The binder covered a surface of a Vibrio cupin domain-containing protein where largely hydrophobic strands met several loops and the end of the chain.

Target sequence: MNLFYEADNHPWEYLGNGLKRKVVSLTKDLMAVHLCFDKGAVGAVYDHTVQEQIGYVVKGSFEVEVDGNKQILNAGDAFMAHRHLEKGAKSLEHDSVLLDLVNPH

Starting antibody Fv: VH: EVQLVESGGGLVQPGGSLRLSCAASGFTIDGYEMHWVRQAPGKGLEWVASIFPGEGSTSYADSVKGRFTISADTSKNTAYLQMNSLRAEDTAVYYCARATLLFHGTYPAWGIDYWGQGTLVTVSS VL: DIQMTQSPSSLSASVGDRVTITCRASQSDSYRIAWYQQKPGKAPKLLIYSISTLLSGVPSRFSGSRSGTDFTLTISSLQPEDFATYYCQQDYSGLYTFGQGTKVEIK

Structure prediction before any mutation:
Amino acid sequence: MNLFYEADNHPWEYLGNGLKRKVVSLTKDLMAVHLCFDKGAVGAVYDHTVQEQIGYVVKGSFEVEVDGNKQILNAGDAFMAHRHLEKGAKSLEHDSVLLDLVNPH
Amino acid sequence: EVQLVESGGGLVQPGGSLRLSCAASGFTIDGYEMHWVRQAPGKGLEWVASIFPGEGSTSYADSVKGRFTISADTSKNTAYLQMNSLRAEDTAVYYCARATLLFHGTYPAWGIDYWGQGTLVTVSS
Amino acid sequence: DIQMTQSPSSLSASVGDRVTITCRASQSDSYRIAWYQQKPGKAPKLLIYSISTLLSGVPSRFSGSRSGTDFTLTISSLQPEDFATYYCQQDYSGLYTFGQGTKVEIK
């Protein structure tokens, strides 16, 4: 069991469409991940998700939409989305990074 | 190549106990969710229990809570199911299965992607 | 507890038919839905996860969809290798529940 995350020891996994990730931490019920976005790349919006999500902007900036409400978030800013809310994020700068906390159950 | 090999099944009387083993190869179990799923003869699939060996957290179906214990030994790359107070309705083929993180976009879910061949447990007087 | 009500329990069909199998979730807010295929004497095989995403290597004639709490597996043109039993499965907060199964038989 690895209790510590050292980012330089983990390569990025390319997801396509201008997105890549590094898994920061994983428990049965909680996943933390760094998502890195090309400028203009968009995270998918899901209808009827059972996930609660916290997104924290590590670097760069995003236009974030939660339940039809849009806001620009910069490094240090965060959003939360309850289950079943439509949500998405669009990167406004190259190599913007979001720390994404989700429940995979 | 991912493989899961179950063992420890057999004939046991009601009220008895058995311990099933699931030896995993081709991956290390501490990054995955390990499951037991059973199928009574001629019946459908019934989920029994899960463990995430990297953390040690477990979940159980209501039908087995208090009687069955799932565990794992990451040094042996093996998951176990301790079955106590067995009943006739526990008679089934018991499958070991692995769940991995599967993604739809950036959204993860655990999905059971590999299954063993099963081991038969018969609970009969 | 959480229930997945699967219908029909069996159906007969010919090669080339469009086949539709439905599961209804008892919990209105749970949508981690997967579909499995099982042939006699074999372990199940995952086809679809997250309602509609095909696992790599699964033929495109399989599709999954949702309408409210009803989840549907569709086989657009049934092939000989598709005669099997199909199970839906829900993951609700780490508790897994299978439907009762649908046996697809040759007509």

Structures and outcomes alike were computed predictions, not laboratory measurements. Numbering ran sequentially along each chain. Binder residues are marked heavy or light, and unmarked residues are the target's. Each mutant was built on and compared with the baseline, the best design so far.

The first mutant was heavy Leu101Ile + light Ser93Tyr. The CDR-H3 leucine had rested on Leu26, while the CDR-L3 serine had only grazed His105. When these swaps were introduced, predicted binding improved, and both were kept. The isoleucine reached Met31 and Pro104 as well as Leu26, and the tyrosine lay against Arg83 and hydrogen-bonded to it. Heavy Glu33 also gained a salt bridge to Lys28. Either swap could have contributed.

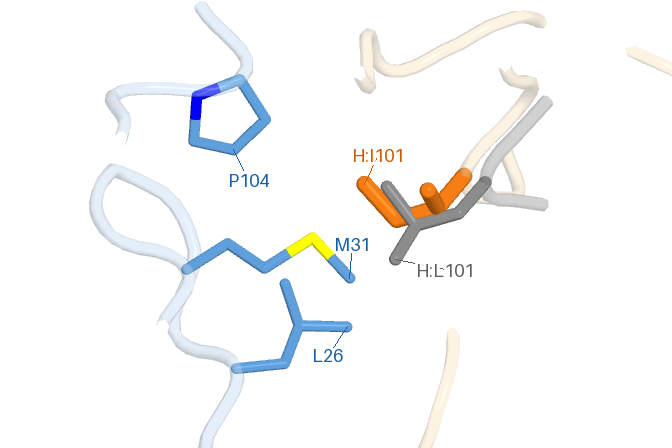
Heavy Leu101Ile beside Leu26, Met31 and Pro104, with the old side chain gray, the new one orange and target residues blue. These views use one predicted model apiece and draw its polar contacts as dashes; the description keeps to bonds found in a majority of the models.

Heavy Phe103Leu + heavy Gly105Lys + light Tyr93His replaced a ring lying on Arg21 and Met31, a glycine near Arg21 and the new partner of Arg83. With these swaps, predicted affinity fell sharply. The binder shifted: the leucine moved to Leu15, the lysine only brushed Ala44 and the histidine found no steady partner. Losing an aromatic anchor may have let the loop slide.

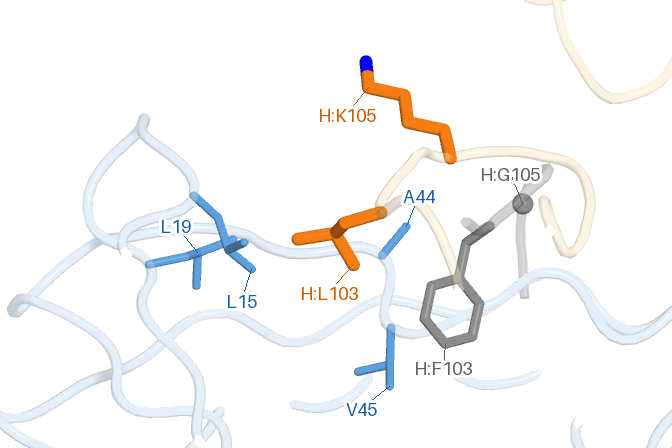
Heavy Phe103Leu + heavy Gly105Lys near Leu15 and Ala44, with the old binder overlaid on the new pose.

In heavy Tyr107Asp + heavy Ala109Thr, the tyrosine had touched Tyr46, Thr49 and Gln51 and bonded to the Ala44 backbone, while the alanine had skimmed Pro104. Against the baseline, the predicted advantage went to the mutant, which replaced it. The aspartate formed a salt bridge with Lys87 and a hydrogen bond with Gln51, whereas the threonine remained marginal. This polar edge apparently had no need of a ring.

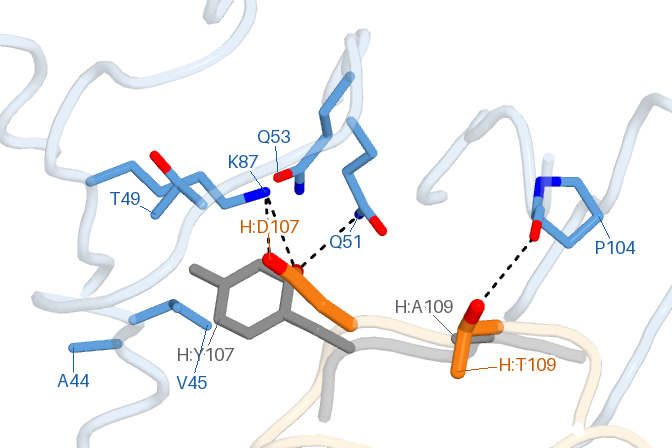
Heavy Tyr107Asp + heavy Ala109Thr with Gln51, Lys87 and Pro104.

Heavy Phe103His + light Asp91Ile altered the ring on Arg21 and Met31 and a hydrogen-bond partner of His105. Given these swaps, modelled binding dropped. In a shifted pose, the histidine touched Leu15, Arg21 and Leu35, the isoleucine scarcely met His105, and heavy Glu33 lost Lys28. A more polar ring and a missing hydrogen bond were both plausible causes.

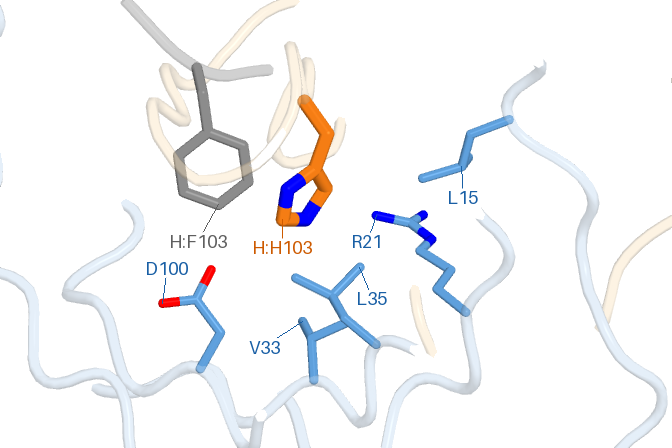
Heavy Phe103His among Leu15, Arg21 and Leu35, with the old binder overlaid on the new pose.

Heavy Glu55Asp + heavy Ser57Lys + heavy Phe103Trp changed two CDR-H2 residues, one against Thr27 and bonded to the Lys28 backbone, the other just touching Lys28, along with the same ring. For this binder, the combination helped predicted binding and became the baseline. The tryptophan spanned Arg21, Val23, Met31 and Val33, probably covering the hydrophobic strands more fully. The aspartate kept its backbone bond and added Met1, and the lysine lay against Lys28, so the credit could not be divided.

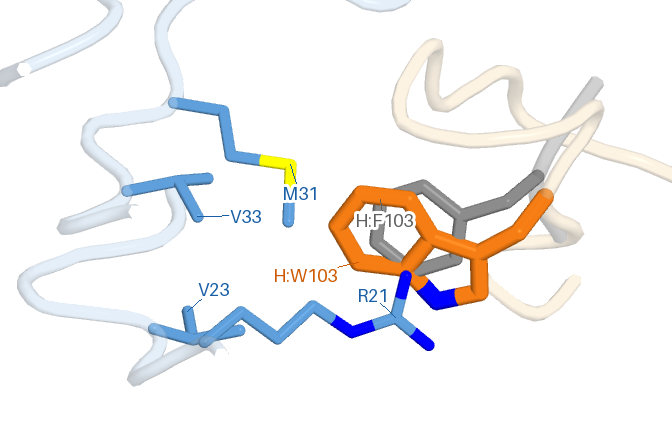
Heavy Phe103Trp with Arg21, Val23, Met31 and Val33.

Heavy Ile101Leu + heavy Pro108Ala changed the isoleucine on Leu26, Met31 and Pro104 and a proline on Met31 and Val102. After these swaps, the binder showed a large loss in predicted affinity. The leucine kept all three partners, but the alanine lost Val102 while gaining a backbone bond to Gln51. Heavy Trp110 also lost its backbone bond to Pro104, suggesting that the proline had braced the loop.

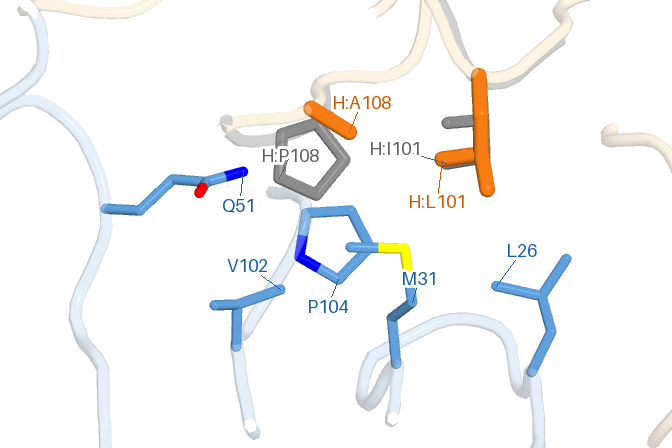
Heavy Ile101Leu + heavy Pro108Ala with Leu26, Met31, Val102 and Pro104.

Heavy Ser50Tyr + heavy Ile101Tyr put rings in place of a serine hydrogen-bonded to Lys28 and that same isoleucine. Once they were introduced, predicted binding weakened greatly. No reliable pose emerged, perhaps because one or both sites lacked room.

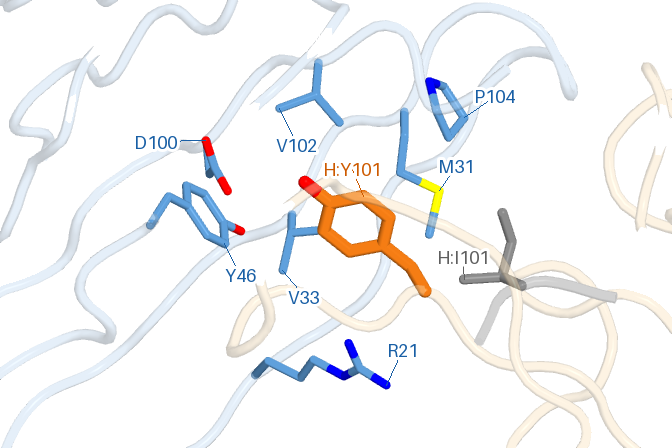
Heavy Ile101Tyr near Met31, Val102 and Pro104.

Light Asp91Trp + light Tyr93Thr exchanged the CDR-L3 partners of His105 and Arg83. With this pair, computed affinity fell steeply. The binder settled in a different pose, with the tryptophan on Leu15 and Gly16 and the threonine on Tyr14. Both mutants lacking light Asp91 had moved, hinting that its bond to His105 helped position the binder.

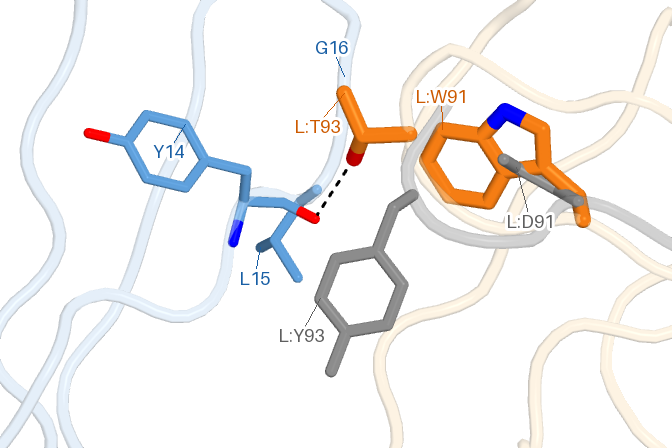
Light Asp91Trp + light Tyr93Thr by Tyr14, Leu15 and Gly16, with the old binder overlaid on the new pose.

Heavy Asp107His + heavy Trp110Asp replaced the partner of Lys87 and a tryptophan that lay on Leu26, Pro104 and His105, bonding to His105 and the Lys28 and Pro104 backbones. The predicted comparison strongly favored the baseline. The pose shifted, and neither new residue held a steady contact. A small acid presumably could not supply the tryptophan's combination of bulk and hydrogen bonding.

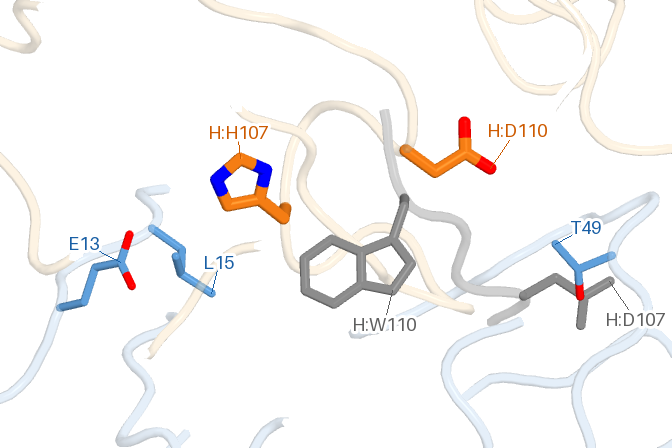
Heavy Asp107His + heavy Trp110Asp with Glu13, Leu15 and Thr49, the old binder overlaid on the new pose.

In heavy Thr109Arg + light Asp29Asn, the threonine had by now bonded to the Pro104 backbone, and the CDR-L1 aspartate had touched Arg83 and His84. Given these swaps, predicted binding dropped markedly. The complex could not be placed with confidence. Both swaps made the binder more positive, which may have suited this basic region poorly.

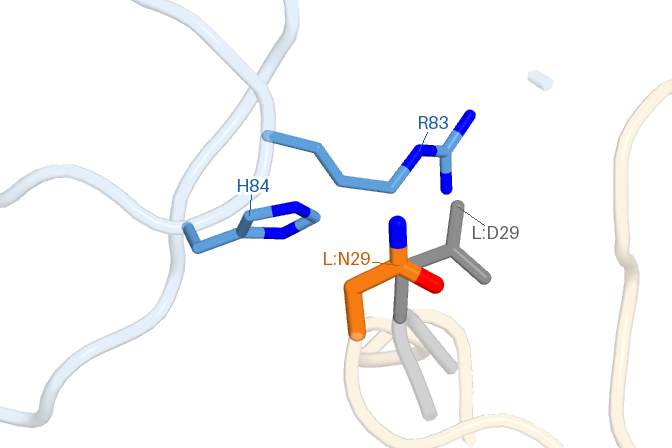
Light Asp29Asn by Arg83 and His84, superposed on the baseline pose.

Heavy Glu33Lys + heavy Phe52Leu + light Tyr93Phe changed the acid linking Lys28 and His105, a ring across Leu26, Thr27 and Lys28, and the tyrosine on Arg83. Together they severely hindered predicted binding. The pose became uncertain, with charge reversal beside Lys28 a likely contributor.

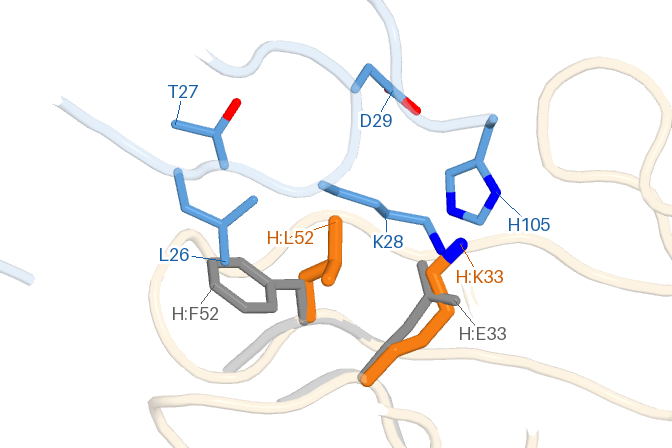
Heavy Glu33Lys + heavy Phe52Leu near Leu26, Lys28 and His105, superposed on the baseline pose.

Heavy Phe52Tyr + heavy Gly105Ser + light Tyr93Asn revisited that ring, the glycine near Arg21 and the partner of Arg83. Afterwards, the binder showed a major loss in expected affinity. No dependable structure resulted, and the earlier contacts did not explain so large an effect.

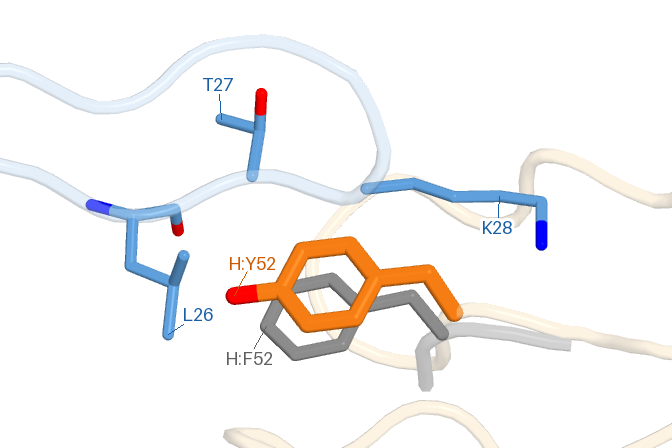
Heavy Phe52Tyr by Leu26, Thr27 and Lys28, superposed on the baseline pose.

Heavy Gly54Asp + heavy Asp55Leu + heavy Thr106Val altered a glycine grazing Met1, the aspartate bonded to the Lys28 backbone and a threonine on Leu35. When these were introduced, modelled binding weakened considerably. The binding mode was unresolved. Leucine's side chain could not make the aspartate's bond, and losing glycine may have strained the CDR-H2 turn.

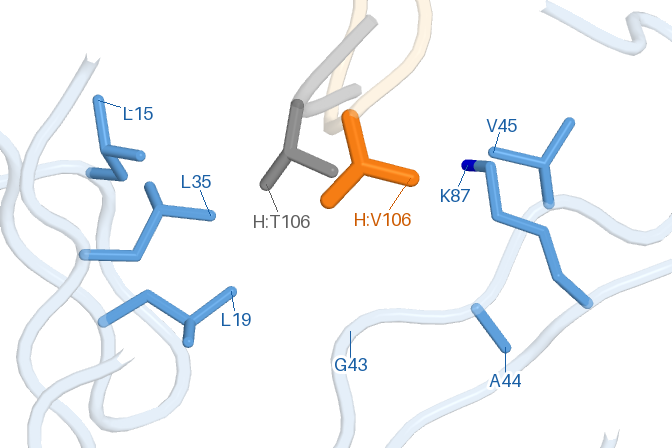
Heavy Thr106Val near Leu19, Leu35 and Ala44, superposed on the baseline pose.

Heavy Asp107Gln + light Thr53Val + light Tyr93Gly replaced the partners of Lys87 and Arg83, plus a CDR-L2 threonine with no steady contact. With these swaps, predicted affinity stayed about where it was, and the baseline was retained. The glutamine lay on Tyr46 and Gln51, the valine remained clear of the target and the glycine only brushed His105. Neither the Lys87 salt bridge nor the tyrosine seemed indispensable, although compensation among the swaps was possible.

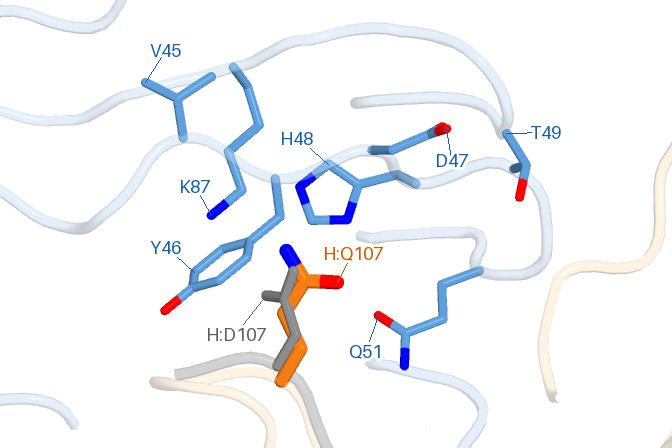
Heavy Asp107Gln with Tyr46, Gln51 and Lys87.

Heavy Glu33Thr + heavy Thr58Trp + heavy Trp103Lys changed the acid paired with Lys28, a threonine at the fringe of Lys28 and the ring covering the strands. Here the baseline held a wide predicted advantage. The mutant had no convincing pose, plausibly because it gave up a salt bridge and brought positive charge toward Arg21 and its hydrophobic neighbors.

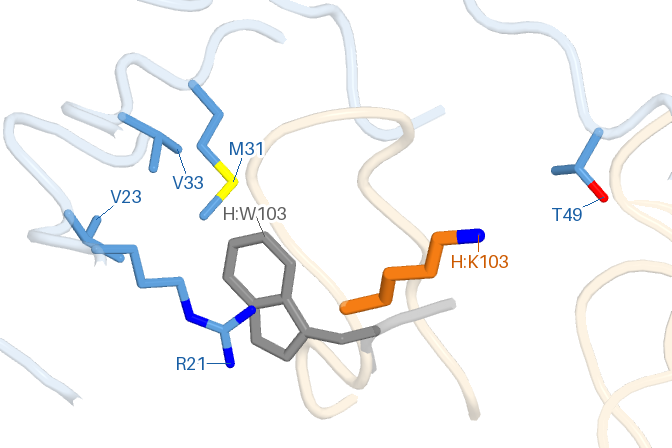
Heavy Trp103Lys among Arg21, Val23, Met31 and Val33, superposed on the baseline pose.

Light Ser50Asp + light Tyr96Arg replaced a serine without a steady partner and a tyrosine resting on His105. Given this pair, computed binding dropped heavily. Its placement was unreliable. Arginine may have lost the ring contact while adding like charge near Lys28.

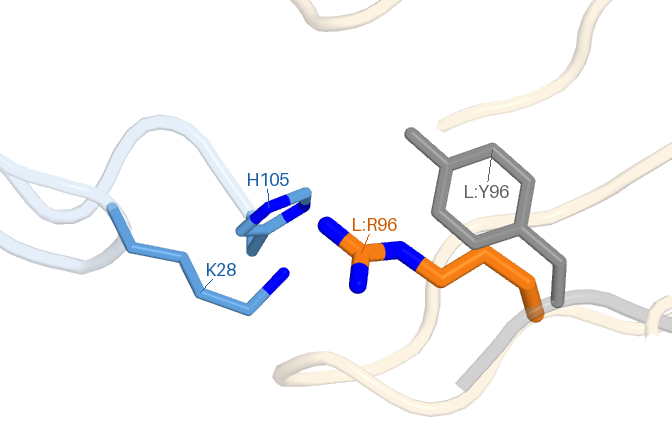
Light Tyr96Arg near Lys28 and His105, superposed on the baseline pose.

Heavy Ile101Tyr + heavy Pro108Trp enlarged two residues that flanked Met31, one also touching Leu26 and Pro104 and the other Val102. These swaps greatly hindered predicted binding. No trustworthy pose was found, as with the earlier tyrosine at heavy 101, which suggested crowding.

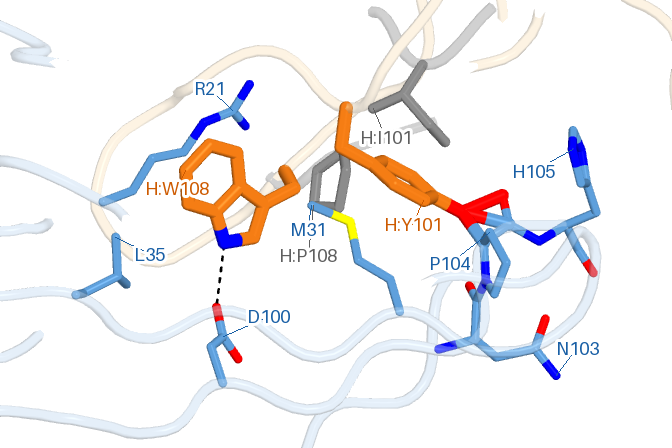
Heavy Ile101Tyr + heavy Pro108Trp near Met31, Asn103 and Pro104.

The best design overall therefore carried heavy Glu55Asp + Ser57Lys + Leu101Ile + Phe103Trp + Tyr107Asp + Ala109Thr, together with light Ser93Tyr. It was predicted to bind far better than the start, with a confidently modelled interface.

Final sequence: VH: EVQLVESGGGLVQPGGSLRLSCAASGFTIDGYEMHWVRQAPGKGLEWVASIFPGDGKTSYADSVKGRFTISADTSKNTAYLQMNSLRAEDTAVYYCARATILWHGTDPTWGIDYWGQGTLVTVSS VL: DIQMTQSPSSLSASVGDRVTITCRASQSDSYRIAWYQQKPGKAPKLLIYSISTLLSGVPSRFSGSRSGTDFTLTISSLQPEDFATYYCQQDYYGLYTFGQGTKVEIK

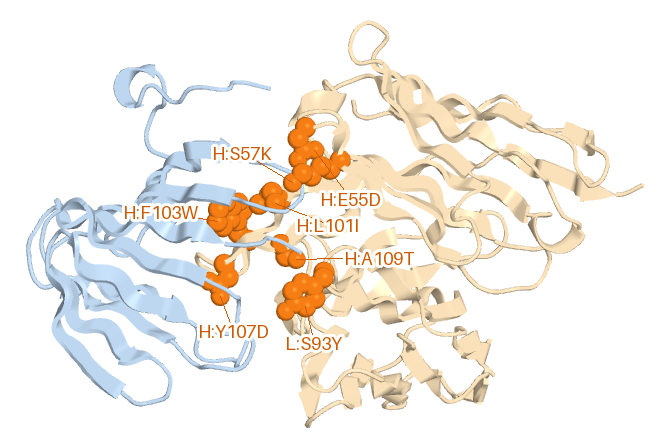
The whole final complex, with the target pale blue, the binder pale orange and side chains differing from the start as orange spheres.

Because swaps always came in groups, the preferences of single positions remained inferences. On the hydrophobic strands, the predictions favored a large aromatic at heavy 103, with compact isoleucine at heavy 101 and proline at heavy 108 around Met31. Lys28 was best served by an acid at heavy 33, serine at heavy 50, phenylalanine at heavy 52 and aspartate at heavy 55. Pro104 and His105 were enclosed by heavy Trp110, light Arg32, light Asp91 and light Tyr96, which combined broad side chains with hydrogen bonds. The edges appeared more forgiving: aspartate or glutamine served at heavy 107, and tyrosine or glycine at light 93. The predictions argued against bulky rings at heavy 101 and 108, smaller side chains at heavy 103 and 110, and removing the acids that held Lys28 and His105.